# A nanobody against a Flavobacteriaceae abasic site processing protein

Target sequence: MCYHTSQKKQNRETIKNDFGVNVIDSDYIPTYYHVNGFQRPQMMVITEQEPEKIQLATWSIAPPNSEDIMGYWKKTGGGCVNTRIESLFEARTPYWKKDAILGNKCVFIVDGMFKVYTASNKNKIPMLVRRPNDELFGVLGYYTEQGGILTASMLTTDSDDFIGQFHKRMTFAFEPQDVEYFFQLNSEEDFKNEIQVHQTRGFEYYSVSHDVINSHKESNRPDIISKVDYPELNTLF

Starting nanobody, numbered sequentially along the chain: QVQLVESGGGLVQAEGSLRLSCLVSGDTSDARSVGWYRQAPGKQREFVARIYLLGPISYADSVRGRFTISKDNSKKTLYLQMGSLQPEDTAVYYCRLDSYGEYWGQGTQVTVSS

Structure prediction before any mutation:
Amino acid sequence: MCYHTSQKKQNRETIKNDFGVNVIDSDYIPTYYHVNGFQRPQMMVITEQEPEKIQLATWSIAPPNSEDIMGYWKKTGGGCVNTRIESLFEARTPYWKKDAILGNKCVFIVDGMFKVYTASNKNKIPMLVRRPNDELFGVLGYYTEQGGILTASMLTTDSDDFIGQFHKRMTFAFEPQDVEYFFQLNSEEDFKNEIQVHQTRGFEYYSVSHDVINSHKESNRPDIISKVDYPELNTLF
Amino acid sequence: QVQLVESGGGLVQAEGSLRLSCLVSGDTSDARSVGWYRQAPGKQREFVARIYLLGPISYADSVRGRFTISKDNSKKTLYLQMGSLQPEDTAVYYCRLDSYGEYWGQGTQVTVSS
């Protein structure tokens, strides 16, 4: 489950300094204690075409020439918020996606990822995965542009052992200083090599309210990120 | 805090077996993983095997199929059952527990003779 995130920072100078950029090209800072990508929220991104600034993108990628963007999103669902990196090198993949991954990479700026652990009794327990000091991090994606509007999807790959505790797929999460490294991935071979070596490092997690995964509950509130204990969770000893 | 005490090391013939133990004491309520690392003379410390709190057991490729990690929660003890030992497995073996930081034991020497 790679479509639930947080981004709670509001101080522009902190955000700019963390990612080493000159400007945030937006009148406001999108702020979410929790947000679901299927709500197509505005997200802060750094694009490889304009790496000196932070811009807003809609988290739900669309083709650059779509006449019915909403219809496209409803038809493809999760394929608009998360894209399997392996699929982008398959012969049947639309050319606009192949072009975008090679020239239009972006980095989502977030401070948390929500994952779902399925306990042995089949109960689903949401977990907040974040940096120990609640620091910002990047998540690799790609984007298209139409009429000055950016739309973007996160990229996913097979999980490492850490994220594999929760799910078989993961995003490429990384520290802000690695943005340039990820923008230099520009061939199928580069991505295949990165898939083999990428590891989720320096993250912690804790369990949070079920409201994160209940679509009928308001979940974008400060206390959604509070620790919630579940009796189903074991300890190591 | 957390304390880790390894035992069970020693000298063993090639193709032999050995079982390492790691007694874990202190407050482990925030621990997220526990495992084994090793360091051969003149080499960097390397990962061997790990149990994550929520699921998977992970092994280094060099030991997969020969070593088995396990734990006994009632005894607060982590184990490493080592089989088909080779001289290349000679190292100091360390128990490690990950929480909000990392904890290491003092290590136990394993020497595999040909």

Every structure and effect described here is a computational prediction, and none has been measured in the laboratory.

## CDR1 and CDR2 around target Tyr205 and Gln165

What does Leu54Glu do to the nanobody? Leu54, in CDR2, packs against target Tyr117, Met127, Gln165, Phe166 and Tyr205, and its backbone hydrogen-bonds to Gln165. The predicted effect is strongly negative, and the parent sequence stays. The mutant has no reliable pose, probably because burying a carboxylate among these largely nonpolar side chains is costly.

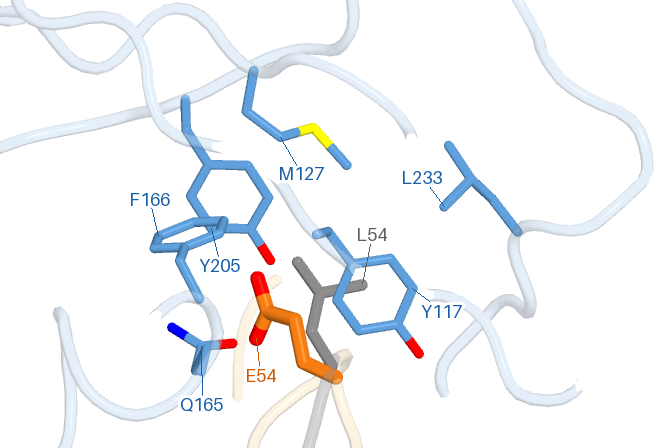
Leu54Glu laid onto the parent's pose near target Tyr117, Gln165, Phe166 and Tyr205, with the old side chain gray, the new one orange and target residues blue. Each close-up shows one of several predicted models, with close polar atoms joined by dashes; the text follows the consensus of the predictions, so the two can differ.

How does the charge reversal Arg32Glu fare? Arg32, in CDR1, rests against target Tyr205. This swap is predicted to be highly deleterious and is dropped. No convincing complex emerges, so the cause is uncertain, though an acid may be unwelcome near target Glu204.

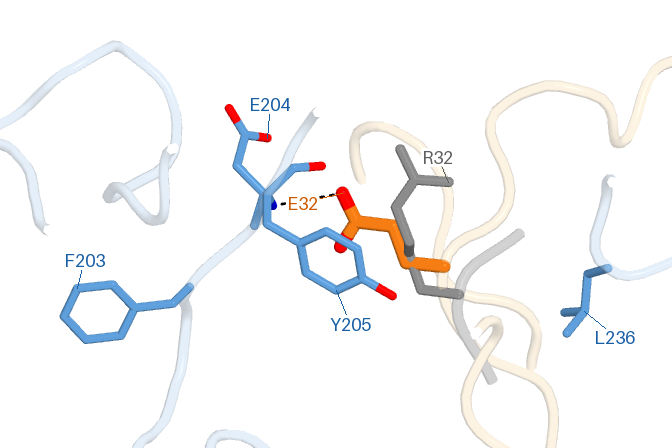
Arg32Glu beside target Phe203, Glu204, Tyr205 and Leu236.

What happens with Leu53Gln? Leu53, in CDR2, lies against target Thr235 and Leu236. The mutant is predicted to bind more tightly and becomes the parent sequence. Gln53 hydrogen-bonds to target Tyr205 and the backbone of Asn234, although binder Lys76 loses contact with target Phe237. The amide appears to satisfy polar groups that leucine cannot.

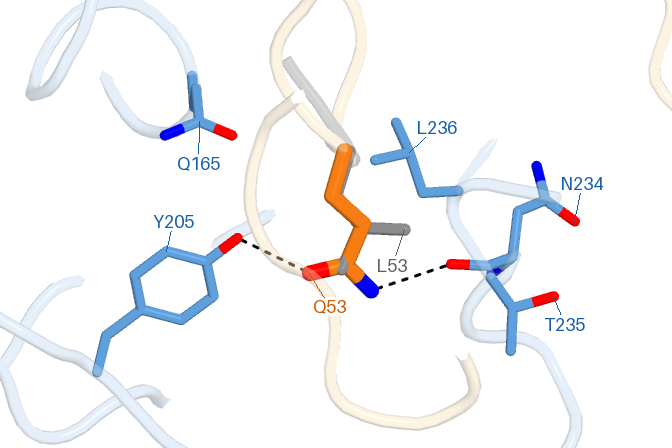
Leu53Gln among target Tyr205, Asn234, Thr235 and Leu236.

What is the effect of Tyr52Lys? The CDR2 residue Tyr52 packs against Asp161, Phe162 and Gln165 in a helical part of the target. Predicted binding is much weaker, so tyrosine stays. The mutant cannot be placed with confidence. Lysine might in principle pair with Asp161, but a flexible chain is probably a poor substitute for a broad ring.

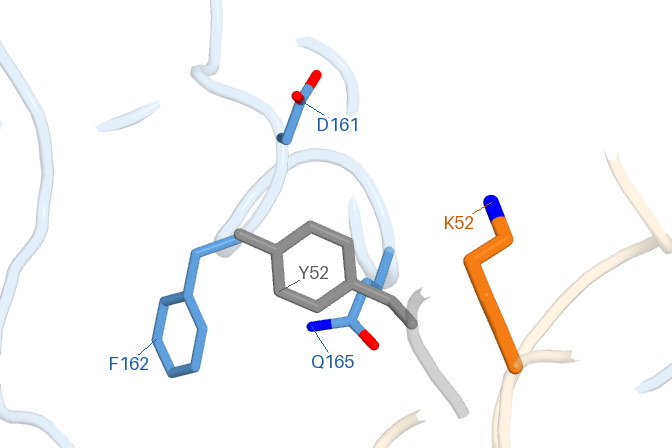
Tyr52Lys beside target Asp161, Phe162 and Gln165.

## The three loops, from target Glu204 to the C-terminal tail

How does the interface respond to Tyr100Leu? Tyr100, in CDR3, only grazes target Glu204 and Lys227. The swap is predicted to be neutral and is not kept. Leu100 still brushes Glu204, and a close approach between the like charges of binder Arg32 and target Lys227 disappears without evident benefit. The tyrosine ring seems to contribute little.

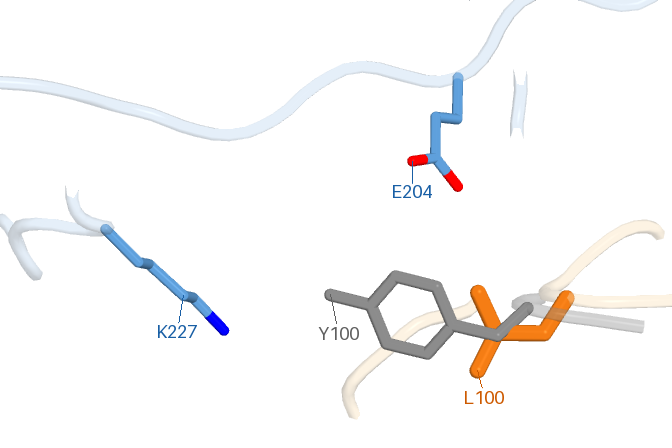
Tyr100Leu near target Glu204 and Lys227.

What comes of Arg32Asn + Ser33Gly in CDR1? Arg32 lies on target Tyr205, with its charge near target Lys227, while Ser33 makes only glancing contact with target Leu236. The predicted effect is positive, and both swaps enter the parent sequence.

Asn32 keeps the packing on Tyr205 and adds a hydrogen bond to its backbone. Gly33 still skims Leu236, and binder Lys76 returns to target Phe237. Trading repulsion for a hydrogen bond could explain the gain, but glycine may also help the loop adjust, and the two effects cannot be separated.

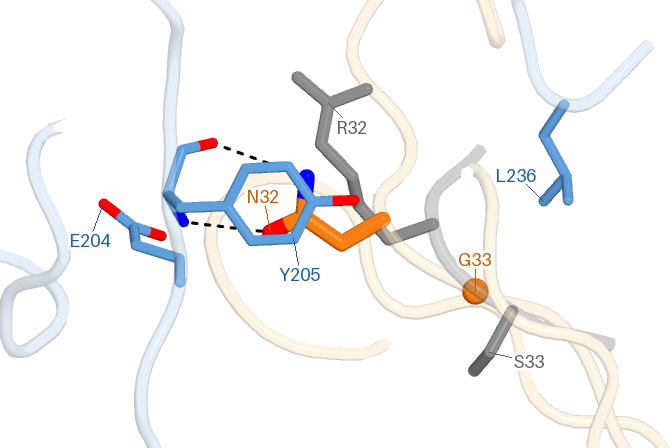
Arg32Asn + Ser33Gly beside target Glu204, Tyr205 and Leu236.

How does Val34Thr + Gln53Leu compare with this parent? Val34, in CDR1, packs against Leu236 and Phe237 at the target's C-terminus. Gln53 touches Leu236 and hydrogen-bonds to target Tyr205 and Asn234. The mutant is predicted to bind more weakly and is set aside.

Thr34 keeps valine's contacts, while Leu53 packs against Thr235 and Leu236 without either hydrogen bond. Gains elsewhere, including a salt bridge from binder Arg50 to target Asp161, do not compensate. The earlier single swap at position 53 suggests that losing glutamine matters, though a hydroxyl beside the hydrophobic tail may also cost something.

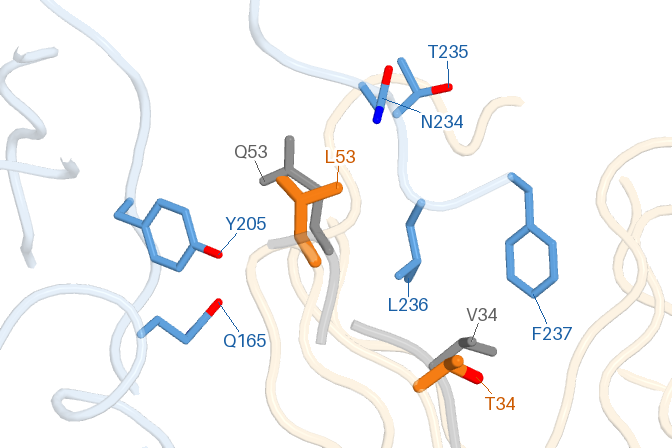
Val34Thr + Gln53Leu near target Tyr205, Asn234, Leu236 and Phe237.

What follows from Val34Leu + Leu54Val? Val34 meets target Leu236 and Phe237, and Leu54 sits among target Tyr117, Gln165, Phe166 and Tyr205. The pair is predicted to be severely deleterious and is discarded. No dependable pose is found, even though both positions remain hydrophobic. Leucine may crowd the tail, valine may fall short of the aromatic rings, or both.

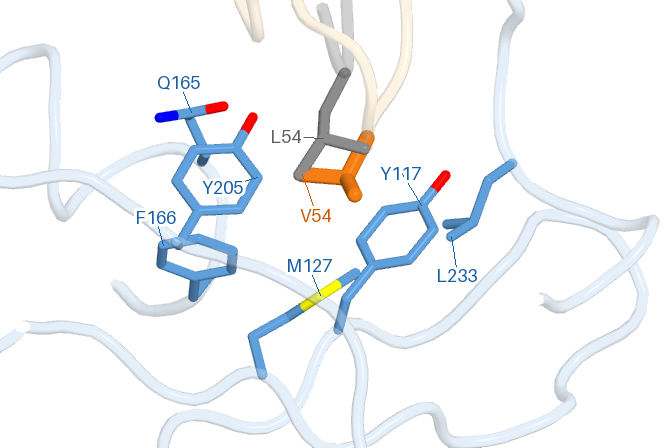
The Leu54Val swap among target Tyr117, Gln165, Phe166 and Tyr205.

What does Asn32Lys + Gly33Ser do? Asn32 packs against target Tyr205 and bonds to its backbone, while Gly33 lightly touches target Leu236. The predicted effect is large and negative, leaving the parent unchanged. Lys32 keeps the packing but loses the hydrogen bond, and Ser33 makes the same faint contact as glycine. The missing bond and restored positive charge are plausible causes, but the loss of glycine may share the blame.

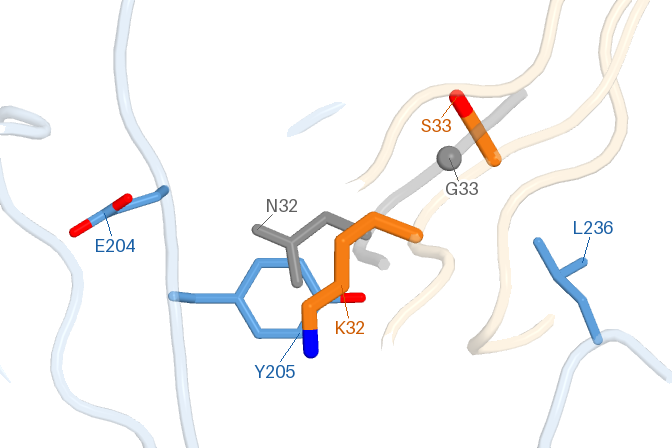
Asn32Lys + Gly33Ser beside target Glu204, Tyr205 and Leu236.

How does Tyr100His fare? In the current parent, Tyr100 packs against target Glu204. The swap is predicted to be beneficial and is carried forward. His100 only brushes Glu204, and binder Ser58 loses its packing against target Asp161 while keeping a hydrogen bond there. These contacts do not explain the improvement.

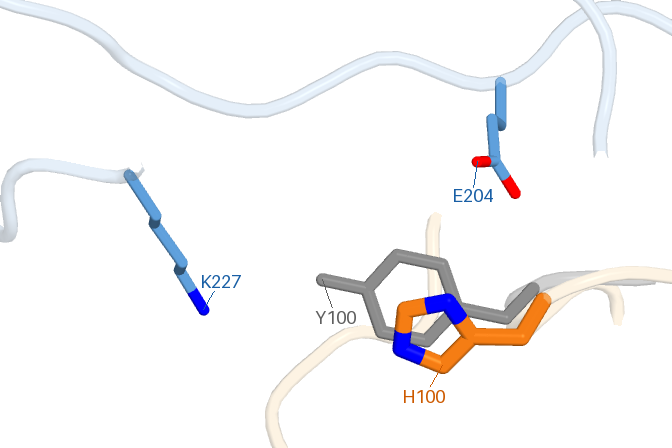
Tyr100His near target Glu204 and Lys227.

## CDR2 at target Asp161, and the loops facing the tail

What is the result of Ser58Pro? Ser58, at the end of CDR2, hydrogen-bonds to target Asp161. The mutant is predicted to bind far more weakly, so serine is retained. Pro58 touches Asp161 but cannot donate a hydrogen bond, and it may also distort the backbone. Binder Gln53 loses contact with target Leu236, and new bonds elsewhere, such as binder His100 to target Glu204, do not offset the damage.

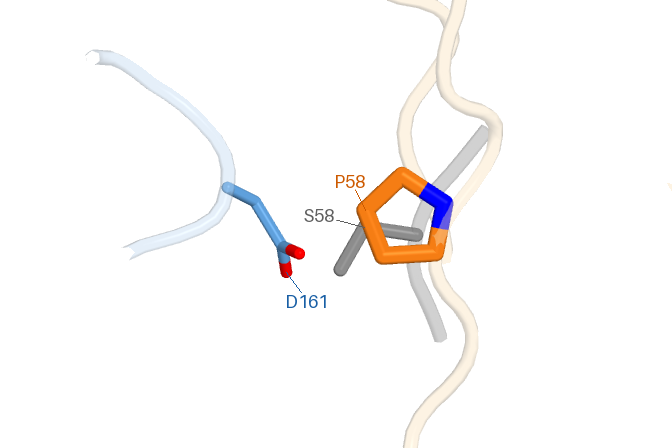
Ser58Pro beside target Asp161.

What happens with Ala31Val? The methyl group of Ala31, in CDR1, sits against target Leu236. The predicted effect is sharply negative, and alanine stays. Val31 touches the same leucine, so the contacts offer no clear explanation. A branched side chain may be too bulky for this spot or may strain the loop.

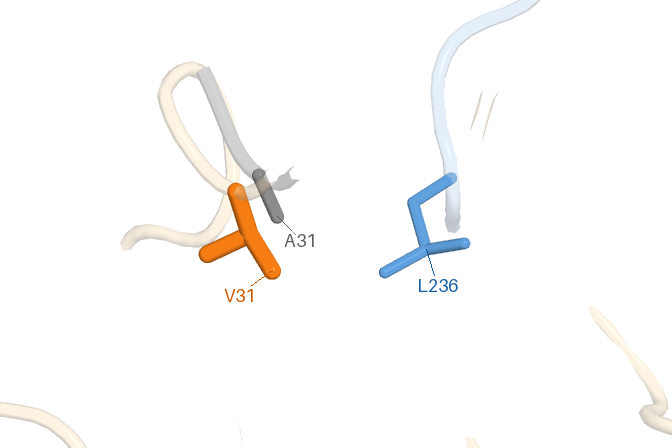
Ala31Val against target Leu236.

What does Ser29Ile change? Ser29, in CDR1, is only just in contact with target Lys227 and Thr235. Predicted binding is about the same, and the parent sequence stands. Ile29 now packs against Thr235, as does binder Gln53, but extra contact at this apparently peripheral site seems to be worth little.

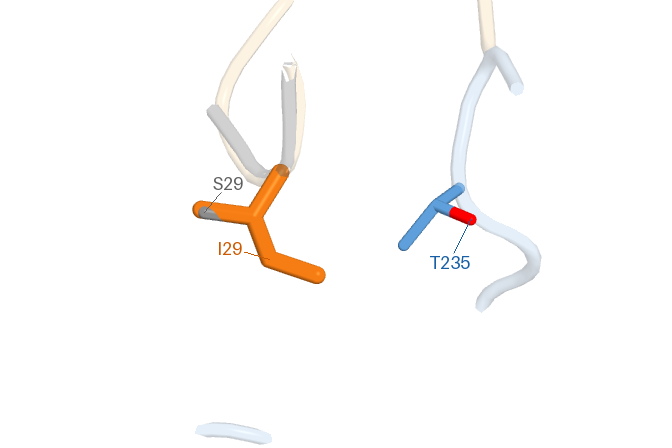
Ser29Ile beside target Thr235.

How does Gln53Ile compare? Gln53 hydrogen-bonds to target Tyr205 and the Asn234 backbone while resting on Leu236. The swap is predicted to be strongly deleterious and is not adopted. Ile53 packs along target Asn234, Thr235 and Leu236, and the backbone of binder Leu54 regains its bond to target Gln165, but both glutamine bonds are gone. As with leucine, nonpolar contact appears unable to replace them.

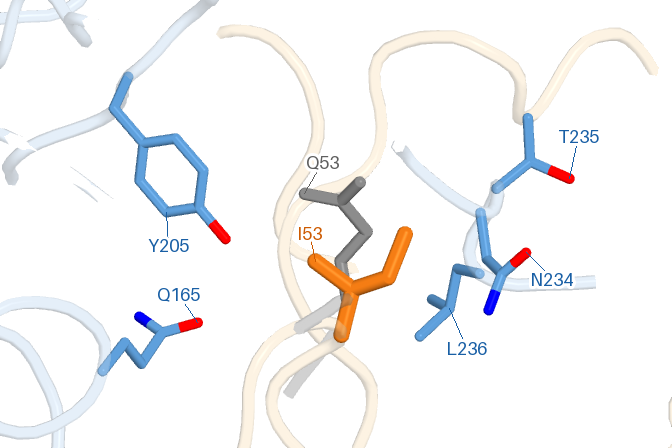
Gln53Ile among target Tyr205, Asn234, Thr235 and Leu236.

What comes of Ser29Glu? Ser29 again starts with marginal contacts to target Lys227 and Thr235. The swap is predicted to be neutral, and serine remains. Glu29 skims Thr235 and forms no salt bridge with Lys227. Since isoleucine and glutamate are both tolerated, this side chain probably points largely into solvent.

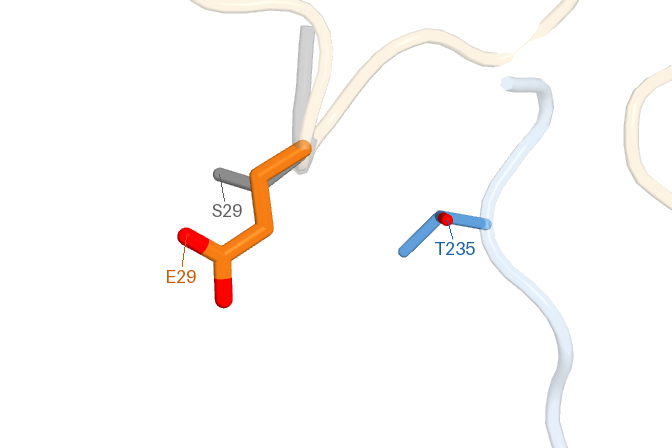
Ser29Glu beside target Thr235.

What is the effect of Asn32Phe? Asn32 lies against target Tyr205 and hydrogen-bonds to its backbone. This mutant is predicted to bind much more weakly and is dropped. Phe32 reaches target Phe162, Glu204 and Tyr205 but gives up the hydrogen bond. With Gly33 unchanged, the result shows that residue 32 matters in itself, probably because a compact polar group suits the target's exposed backbone better than a bulky ring.

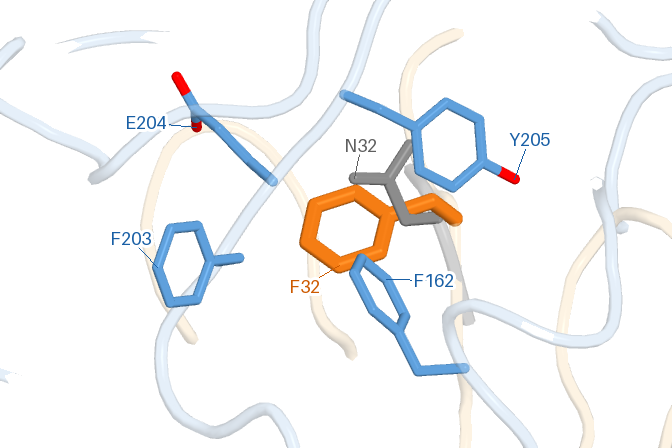
Asn32Phe among target Phe162, Phe203, Glu204 and Tyr205.

How does the interface respond to Ala31Phe? Ala31 packs against target Leu236. The predicted effect is markedly negative, and the parent is kept. Despite its size, Phe31 scarcely touches Leu236, while binder Leu54 picks up a contact with target Met127. Together with the valine result, this suggests that the site has room for only a small side chain.

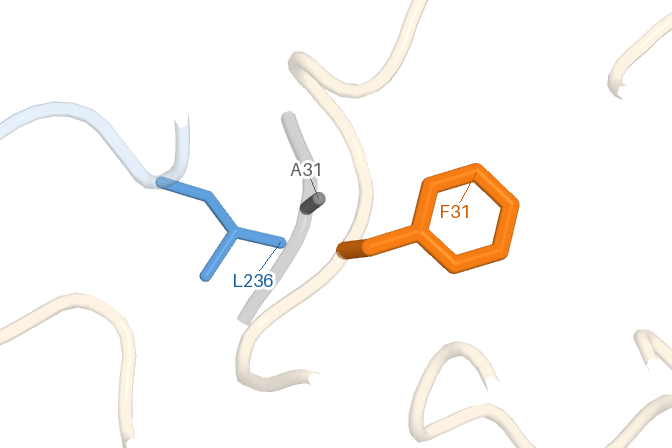
Ala31Phe near target Leu236.

## The interface as a whole

The best design carries Arg32Asn + Ser33Gly + Leu53Gln + Tyr100His. It is predicted to bind far more tightly than the starting nanobody, with a confidently modelled interface.

Final sequence: QVQLVESGGGLVQAEGSLRLSCLVSGDTSDANGVGWYRQAPGKQREFVARIYQLGPISYADSVRGRFTISKDNSKKTLYLQMGSLQPEDTAVYYCRLDSHGEYWGQGTQVTVSS

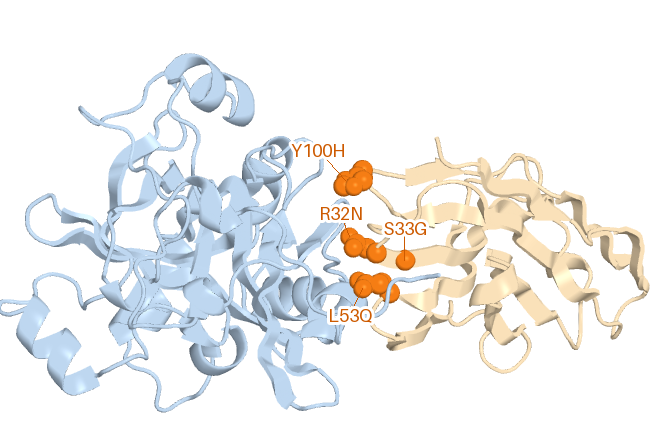
The final complex, with the target pale blue, the nanobody pale orange and the side chains that differ from the start as orange spheres.

The predictions favor a binder that grips the target's hydrophobic tail. Binder Ala31 and Val34 meet Leu236, while Val34, Thr28 and the framework residues Val24, Lys71, Asn73 and Lys76 surround Phe237. Lys71 also hydrogen-bonds to the Leu236 backbone. Position 31 should stay small, and valine is the safest choice at 34, although its alternatives appear only in double mutants.

On the neighboring target surface, the predictions favor leucine at binder position 54, among Tyr117, Gln165, Phe166 and Tyr205, and tyrosine at 52, against Asp161, Phe162 and Gln165. They also favor well-placed polar side chains: Gln53 for target Tyr205 and the Asn234 backbone, Asn32 (alongside Gly33) for the Tyr205 backbone, and Ser58 for Asp161. At the edge, binder Asp30 forms a salt bridge with target Lys227, position 29 is tolerant, and histidine is preferred at 100 for unclear reasons.

The swaps to avoid are those that put glutamate at 54 or lysine at 52, add bulk at 31, place a charge or a large ring at 32, or trade the hydrogen bonds at 53 and 58 for nonpolar contact.